Designing a minibinder against Cas2

The binder covers a mostly helical patch of the CRISPR-associated endoribonuclease Cas2, where exposed hydrophobic side chains lie among polar and acidic ones. Every structure and binding outcome here is computed, and none is measured.

Target sequence: MKNMRCIYVVYDIQDDGLRSNLANILLFYGLHRVQYSVFNGLISMEDKYNLLREINSLSIGKEDKIHIFDLCKNCMSNAIMIGKIDEGKEHIIF

Starting binder, 92 residues: DDDDDDDDRREIRRMIRKLERLAKYLEEEGDDEAEEVLKLARRGLRNMKRMKDVEEAESIIKYLAQKFKDFLKEDFGIKDEDDFLAFLLDDD

The predicted pose of the binder on its target:
Amino acid sequence: MKNMRCIYVVYDIQDDGLRSNLANILLFYGLHRVQYSVFNGLISMEDKYNLLREINSLSIGKEDKIHIFDLCKNCMSNAIMIGKIDEGKEHIIF
Amino acid sequence: DDDDDDDDRREIRRMIRKLERLAKYLEEEGDDEAEEVLKLARRGLRNMKRMKDVEEAESIIKYLAQKFKDFLKEDFGIKDEDDFLAFLLDDD
């Protein structure tokens, strides 16, 4: 299955344990941390479905927020990323 | 240079061995819940073999430990993820 999606997950979670758990889930699905509370990567449609199911099963607090953006190729090509400094790491950009 | 990379790679390989032991155990169980956890363990192994960052590899183990905790708590009396991983690695 070659139907890959570019996903951004952006969150604001108060509880440290829940926040760490979400990060572990996102890393397990192959997303990478691009900012303190922002993950991004390519995943299959099947993995996207499973990821969303896992996120929905989290018992987030009343003040917590999780936003998930599913970007098409054209939308990603128009993205503007400001933040210089090649920190010696290879970045995978869509 | 090379020493830092060798230390990280050795630690990730140790985590991989722990997870491989768990996967073998799950294969022998054979029930539906064990089979689902086995699928997750195999995906984690694939990801960890490509990782260079020990903290990312630890996140995979922590994710799987959380999944295994729910599965094994009922049958094995394992208290937390550290006990679970130590249980799998006990050679003596």

The binder's second and third helices face Asn24, Ile25, Leu27, Phe28, Asp47 and Glu54 of Cas2. Each variant is built from and compared with the parent sequence, the best design up to that point. Edits always refer to the binder.

1. Q: What does Y63Q do to the third helix, where Tyr63 lies against the target's Asn24, Ile25, Phe28 and Glu54 and hydrogen-bonds to Glu54? A: Predicted binding is much weaker, and the parent sequence stays. The variant has no reliable docked structure. Glutamine can form hydrogen bonds, but it probably cannot replace the broad ring that covers this partly hydrophobic surface.

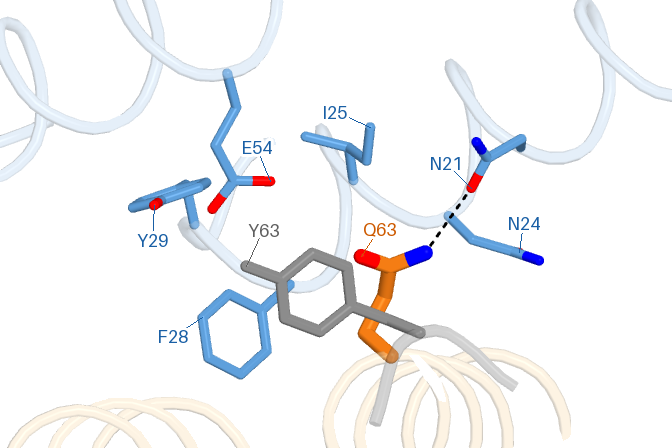
Y63Q is shown near the target's Asn24, Ile25, Phe28 and Glu54, with the old side chain gray, the new one orange and target residues blue. Each close-up shows one of several predicted models, with close polar atoms joined by dashes; the description keeps to bonds found in a majority of the models.

2. Q: Ser59, in the third helix, hydrogen-bonds to the target's Asn24 and rests against Leu27; how does S59G fare? A: It outperforms the parent sequence in silico and is carried forward. Gly59 only grazes those residues, while the binder's Leu64 now meets the target's Phe28. Removing the side chain may let the helix settle more snugly, outweighing the lost hydrogen bond.

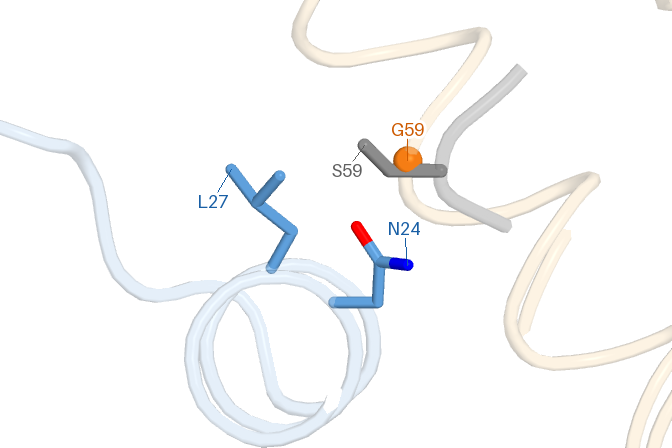
S59G is shown with the target's Asn24 and Leu27.

3. Q: What follows from L64Q, given that Leu64 in the third helix presses on the target's Phe28? A: Predicted binding is weaker, so leucine stays. Gln64 still reaches Phe28, and the binder's Met51 and Glu56 gain contacts with the target's His32. A polar amide is probably a poorer partner for the phenyl ring, and the added contacts do not compensate.

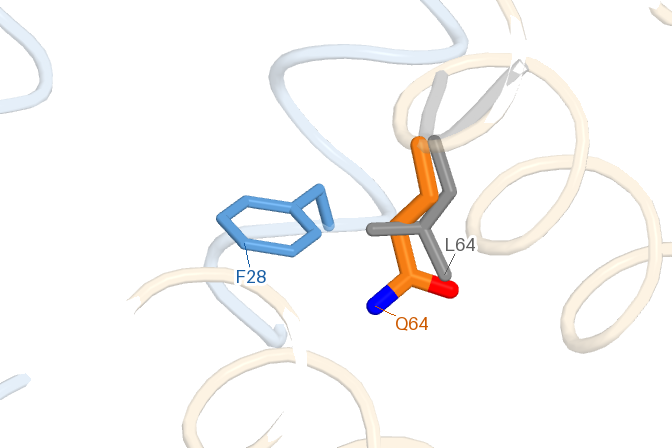
L64Q is shown with the target's Phe28.

4. Q: How does R50F+L64Y compare, when Arg50 in the second helix has no lasting target contact and Leu64 touches the target's Phe28? A: The pair underperforms badly in silico and is dropped. No dependable binding arrangement emerges. Tyrosine may be too bulky beside Phe28, but the effect of the binder's new Phe50 cannot be separated from it.

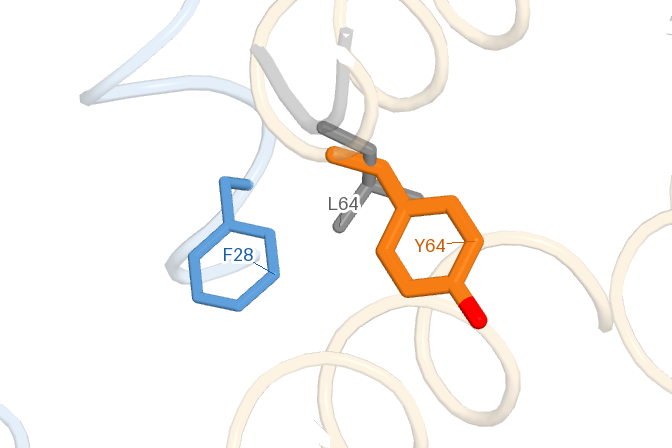
L64Y is shown with the target's Phe28.

5. Q: Gly44, in the second helix, just brushes the target's Phe28; what happens with G44L? A: Predicted binding is far weaker, and glycine is retained. The complex cannot be modelled with confidence. Although leucine generally suits an aromatic neighbor, here it probably takes up space needed by Phe28 or by the binder's own helices.

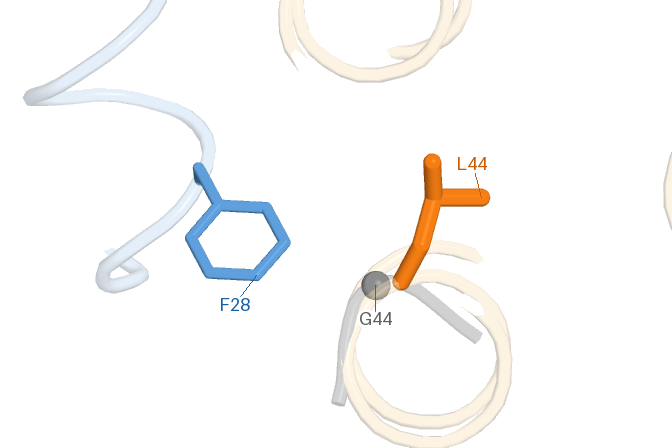
G44L is shown with the target's Phe28.

6. Q: What comes of G59Y+L64W, where Gly59 skims the target's Asn24 and Leu27 and Leu64 lies against Phe28? A: This variant underperforms by a wide margin in silico and is set aside. Its placement on the target is uncertain. Two large rings on the contact face could hold the third helix away from Cas2, though either might be responsible alone.

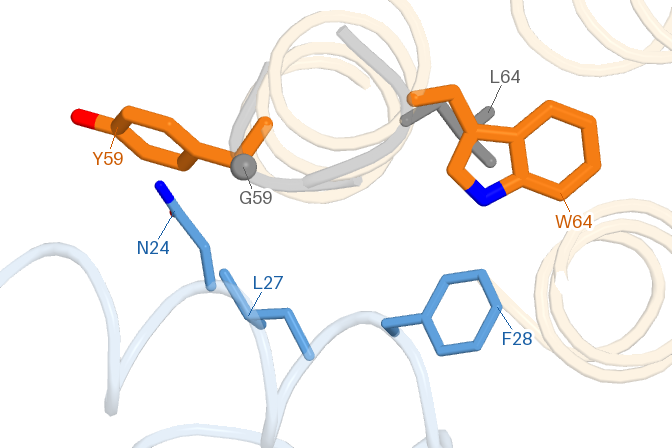
G59Y+L64W is shown with the target's Asn24, Leu27 and Phe28.

7. Q: Arg43, in the second helix, leans on the target's Phe28 and forms a salt bridge with Asp47; what does R43K change? A: Predicted binding is stronger, and the edit joins S59G in the parent sequence. Lys43 keeps both interactions. The binder's Met51 now touches the target's His32, and its Glu56 hydrogen-bonds to that histidine. The slimmer lysine may fit better while preserving the charge. The His32 contacts also appeared with L64Q, so they alone do not explain the gain.

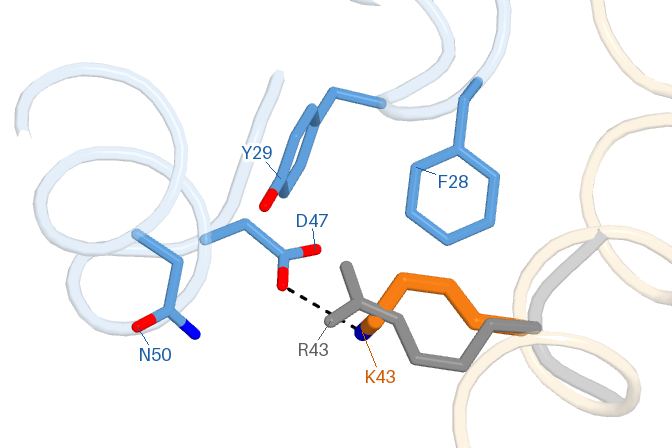
R43K is shown with the target's Phe28, Tyr29, Asp47 and Asn50.

8. Q: What is the effect of G44Y, at the glycine that lightly touches the target's Phe28? A: The variant falls far below the parent sequence in silico and is discarded. As with leucine, no trustworthy complex is predicted. Since an aliphatic and an aromatic side chain fare alike, lack of room is the likely cause.

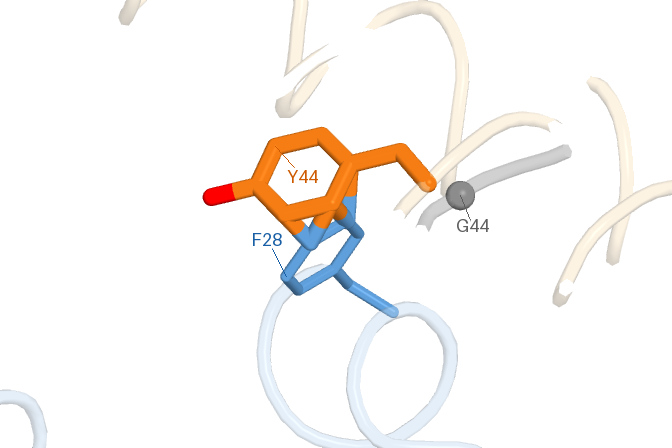
G44Y is shown with the target's Phe28.

9. Q: Lys62, in the third helix, makes only glancing contact with the target's Asn24; how does K62R do? A: Predicted binding is about the same, and the parent sequence stands. Arg62 is just as marginal to Asn24, although the binder's Met51 picks up the target's Leu27. Either positive side chain seems acceptable at this edge.

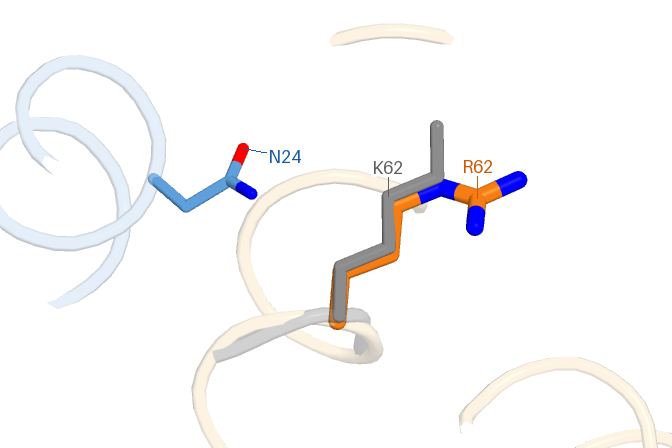
K62R is shown with the target's Asn24.

10. Q: What about G44A+Y63Q, replacing the glycine beside the target's Phe28 and the tyrosine spanning Asn24, Ile25, Phe28 and Glu54? A: It underperforms in silico and is not kept. Ala44 still hardly touches Phe28. Gln63 contacts Asn24, Ile25 and Phe28 and hydrogen-bonds to the target's Asn21, but loses Glu54. The binder's Lys67 gains Phe28, while contacts with the target's Gly30 and His32 disappear. Losing the tyrosine plausibly contributes, as in the first variant, but alanine's share is unknown.

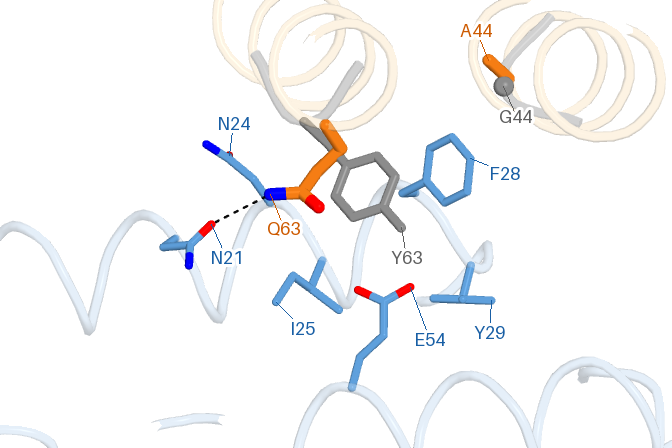
G44A+Y63Q is shown with the target's Asn21, Asn24, Ile25, Phe28, Tyr29 and Glu54.

11. Q: Gly59 sits near the target's Asn24 and Leu27, and Tyr63 reaches from Asn24 across Ile25 and Phe28 to Glu54; what does G59Y+Y63N bring? A: Much weaker predicted binding rules it out. The binder finds no convincing position on Cas2. Tyr59 may crowd a close approach, and the short Asn63 probably leaves the old ring's surface uncovered, but neither effect is isolated.

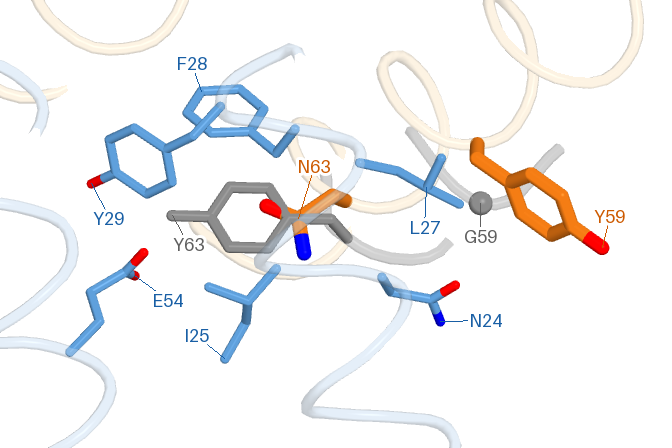
G59Y+Y63N is shown with the target's Asn24, Ile25, Leu27, Phe28, Tyr29 and Glu54.

12. Q: How does D5E affect the design, with Asp5 in the first helix making no persistent target contact? A: The variant is level with the parent sequence in silico and is not adopted. Glu5 also stays clear of Cas2, so a similar result is reasonable for an exchange that preserves charge.

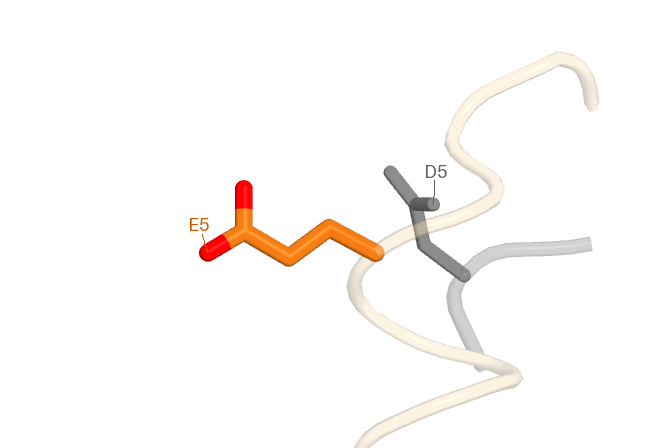
D5E is shown with no target residue close enough to be drawn.

13. Q: Leu40, in the second helix, rests on the target's Phe28; what results from L40S? A: Predicted binding is essentially unchanged, and the parent sequence keeps leucine. Ser40 still contacts Phe28, though the binder's Leu64 loses that ring and its Met51 and Glu56 lose the target's His32. Position 40 apparently does not require a large hydrophobic group. The contacts do not explain why the other losses cost so little.

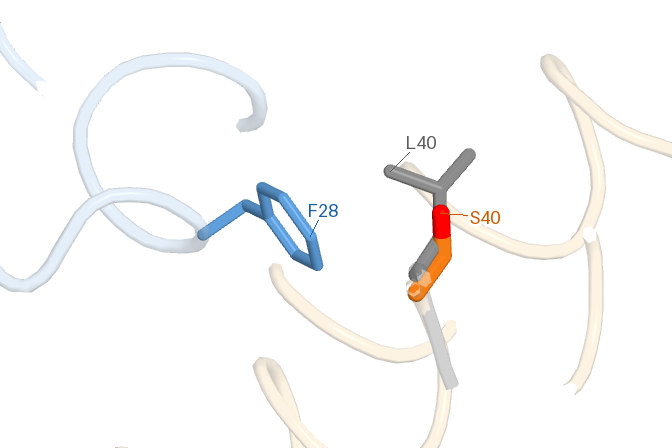
L40S is shown with the target's Phe28.

14. Q: What happens with N47F+K67H, when Asn47 in the second helix hydrogen-bonds to the backbone of the target's Phe28 and touches Gly30, and Lys67 in the third forms a salt bridge with Glu54? A: Predicted binding is far weaker, and both edits are dropped. Phe47 lies against the target's Phe28, Tyr29 and Gly30, but its ring cannot supply the hydrogen bond. His67 scarcely reaches Glu54, and the contacts with the target's His32 vanish. The added packing seemingly cannot repay the lost polar interactions, though which edit matters more is unresolved.

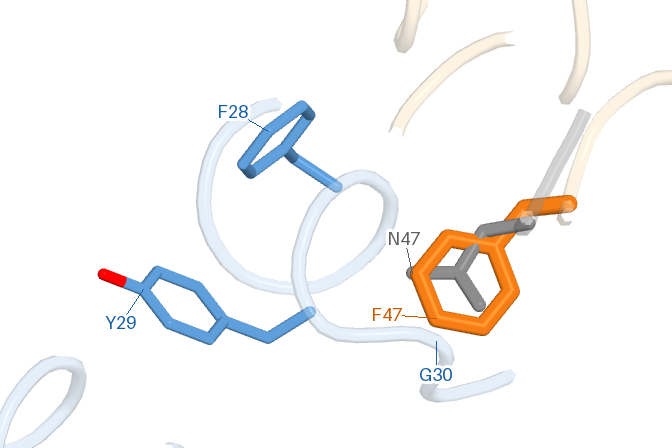
N47F is shown with the target's Phe28, Tyr29 and Gly30.

15. Q: Lys52, in the loop between the second and third helices, has no consistent target partner; how does K52R compare? A: It performs much like the parent sequence in silico, and lysine remains. Arg52 comes just within reach of the target's Glu87. The charges are complementary, but so faint a contact probably adds little.

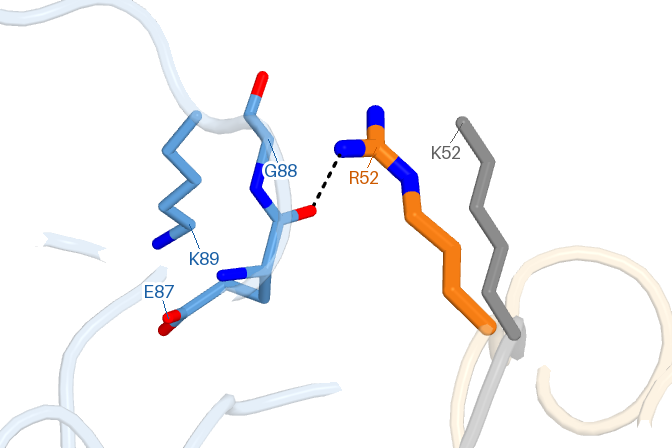
K52R is shown with the target's Glu87, Gly88 and Lys89.

16. Q: What does E55Q+L64F do in the third helix, where Glu55 grazes the target's Leu27 and Leu64 sits against Phe28? A: Predicted binding is weaker, leaving the parent sequence in place. Neither new side chain holds a target contact. The binder's Met51 also loses the target's His32, and its Lys67 loses the salt bridge to Glu54. Phenylalanine may fit leucine's space poorly, although removing the charge at position 55 could also matter.

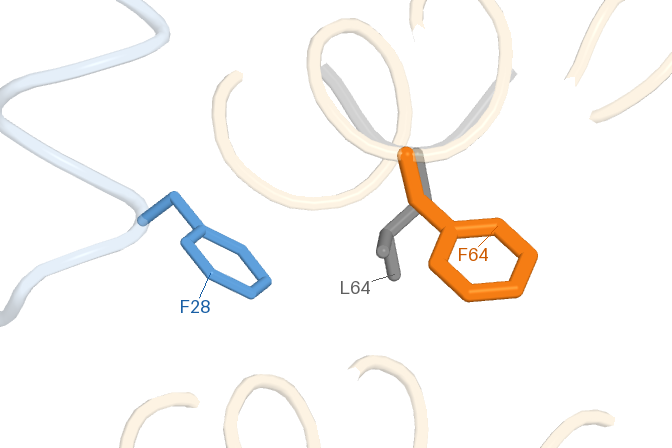
L64F is shown with the target's Phe28.

17. Q: Asp53 in the loop lightly touches the target's Glu87, while Glu56 in the third helix contacts Leu27 and hydrogen-bonds to His32; how does D53N+E56L fare? A: It underperforms heavily in silico and is not carried forward. Asn53 makes no stable contact, and Leu56 meets the target's Gly30 instead. The binder's Asn47, Ile60 and Leu64 lose their packing on the target's Gly30, Leu27 and Phe28, respectively. Such scattered losses suggest a shift of the whole binder, which either edit might cause.

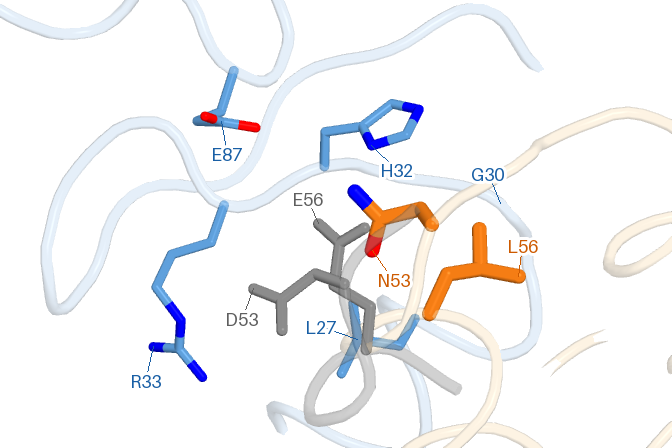
D53N+E56L is shown with the target's Leu27, Gly30, His32, Arg33 and Glu87.

18. Q: What follows from L40F+E56S, with Leu40 against the target's Phe28 and Glu56 touching Leu27 and hydrogen-bonding to His32? A: Predicted binding is stronger, and the variant becomes the parent sequence. Phe40 packs against Phe28, Ser56 only skims Leu27, and the binder's Met51 gains Leu27. The hydrogen bond from position 56 to His32 is gone, as is the salt bridge from the binder's Lys67 to the target's Glu54, so neither appears essential. Aromatic packing or extra room for methionine could help, but neither edit is tested alone.

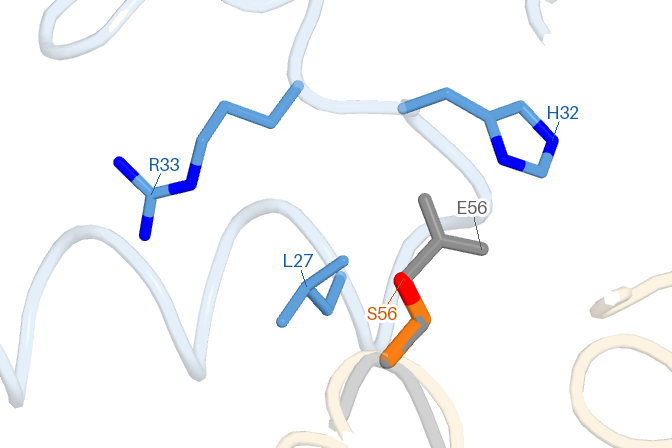
E56S is shown with the target's Leu27, His32 and Arg33.

The best design carries L40F+R43K+E56S+S59G. Its predicted binding is much stronger than that of the starting binder, and its interface is modelled with confidence.

Final sequence: DDDDDDDDRREIRRMIRKLERLAKYLEEEGDDEAEEVLKFARKGLRNMKRMKDVESAEGIIKYLAQKFKDFLKEDFGIKDEDDFLAFLLDDD

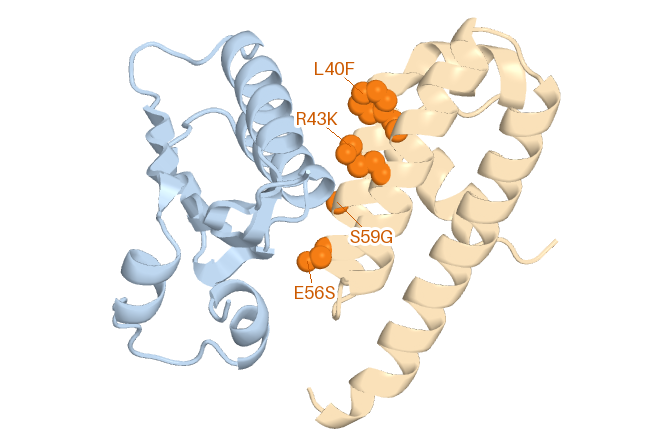
The whole final complex is shown with the target pale blue, the binder pale orange and side chains that differ from the start as orange spheres.

The predictions favor a binder that surrounds the target's Phe28. In the final design, the binder's Phe40, Lys43, Ile60, Tyr63 and Leu64 all pack against it. Tyrosine is preferred at position 63, where its ring also covers the target's Asn24 and Ile25 and its hydroxyl reaches Glu54. Leucine suits position 64 better than glutamine, and every variant with an aromatic there underperforms, though always alongside another edit. Position 40 is more tolerant of size.

Around this core, the models favor lysine at binder position 43, paired with the target's Asp47, and retain the binder's Asn47 as a hydrogen-bond partner for the backbone of the target's Phe28. The binder's Met51 and Ile60 supply hydrophobic cover for the target's Leu27, with Met51 also touching His32.

Elsewhere the predictions favor small residues: glycine at binder positions 44 and 59, and serine at 56 when accompanied by Phe40. They argue against bulk at 44, probably also at 59, and against amides in place of Tyr63 or Leu64. Conservative exchanges at binder positions 5, 52 and 62 make little computed difference.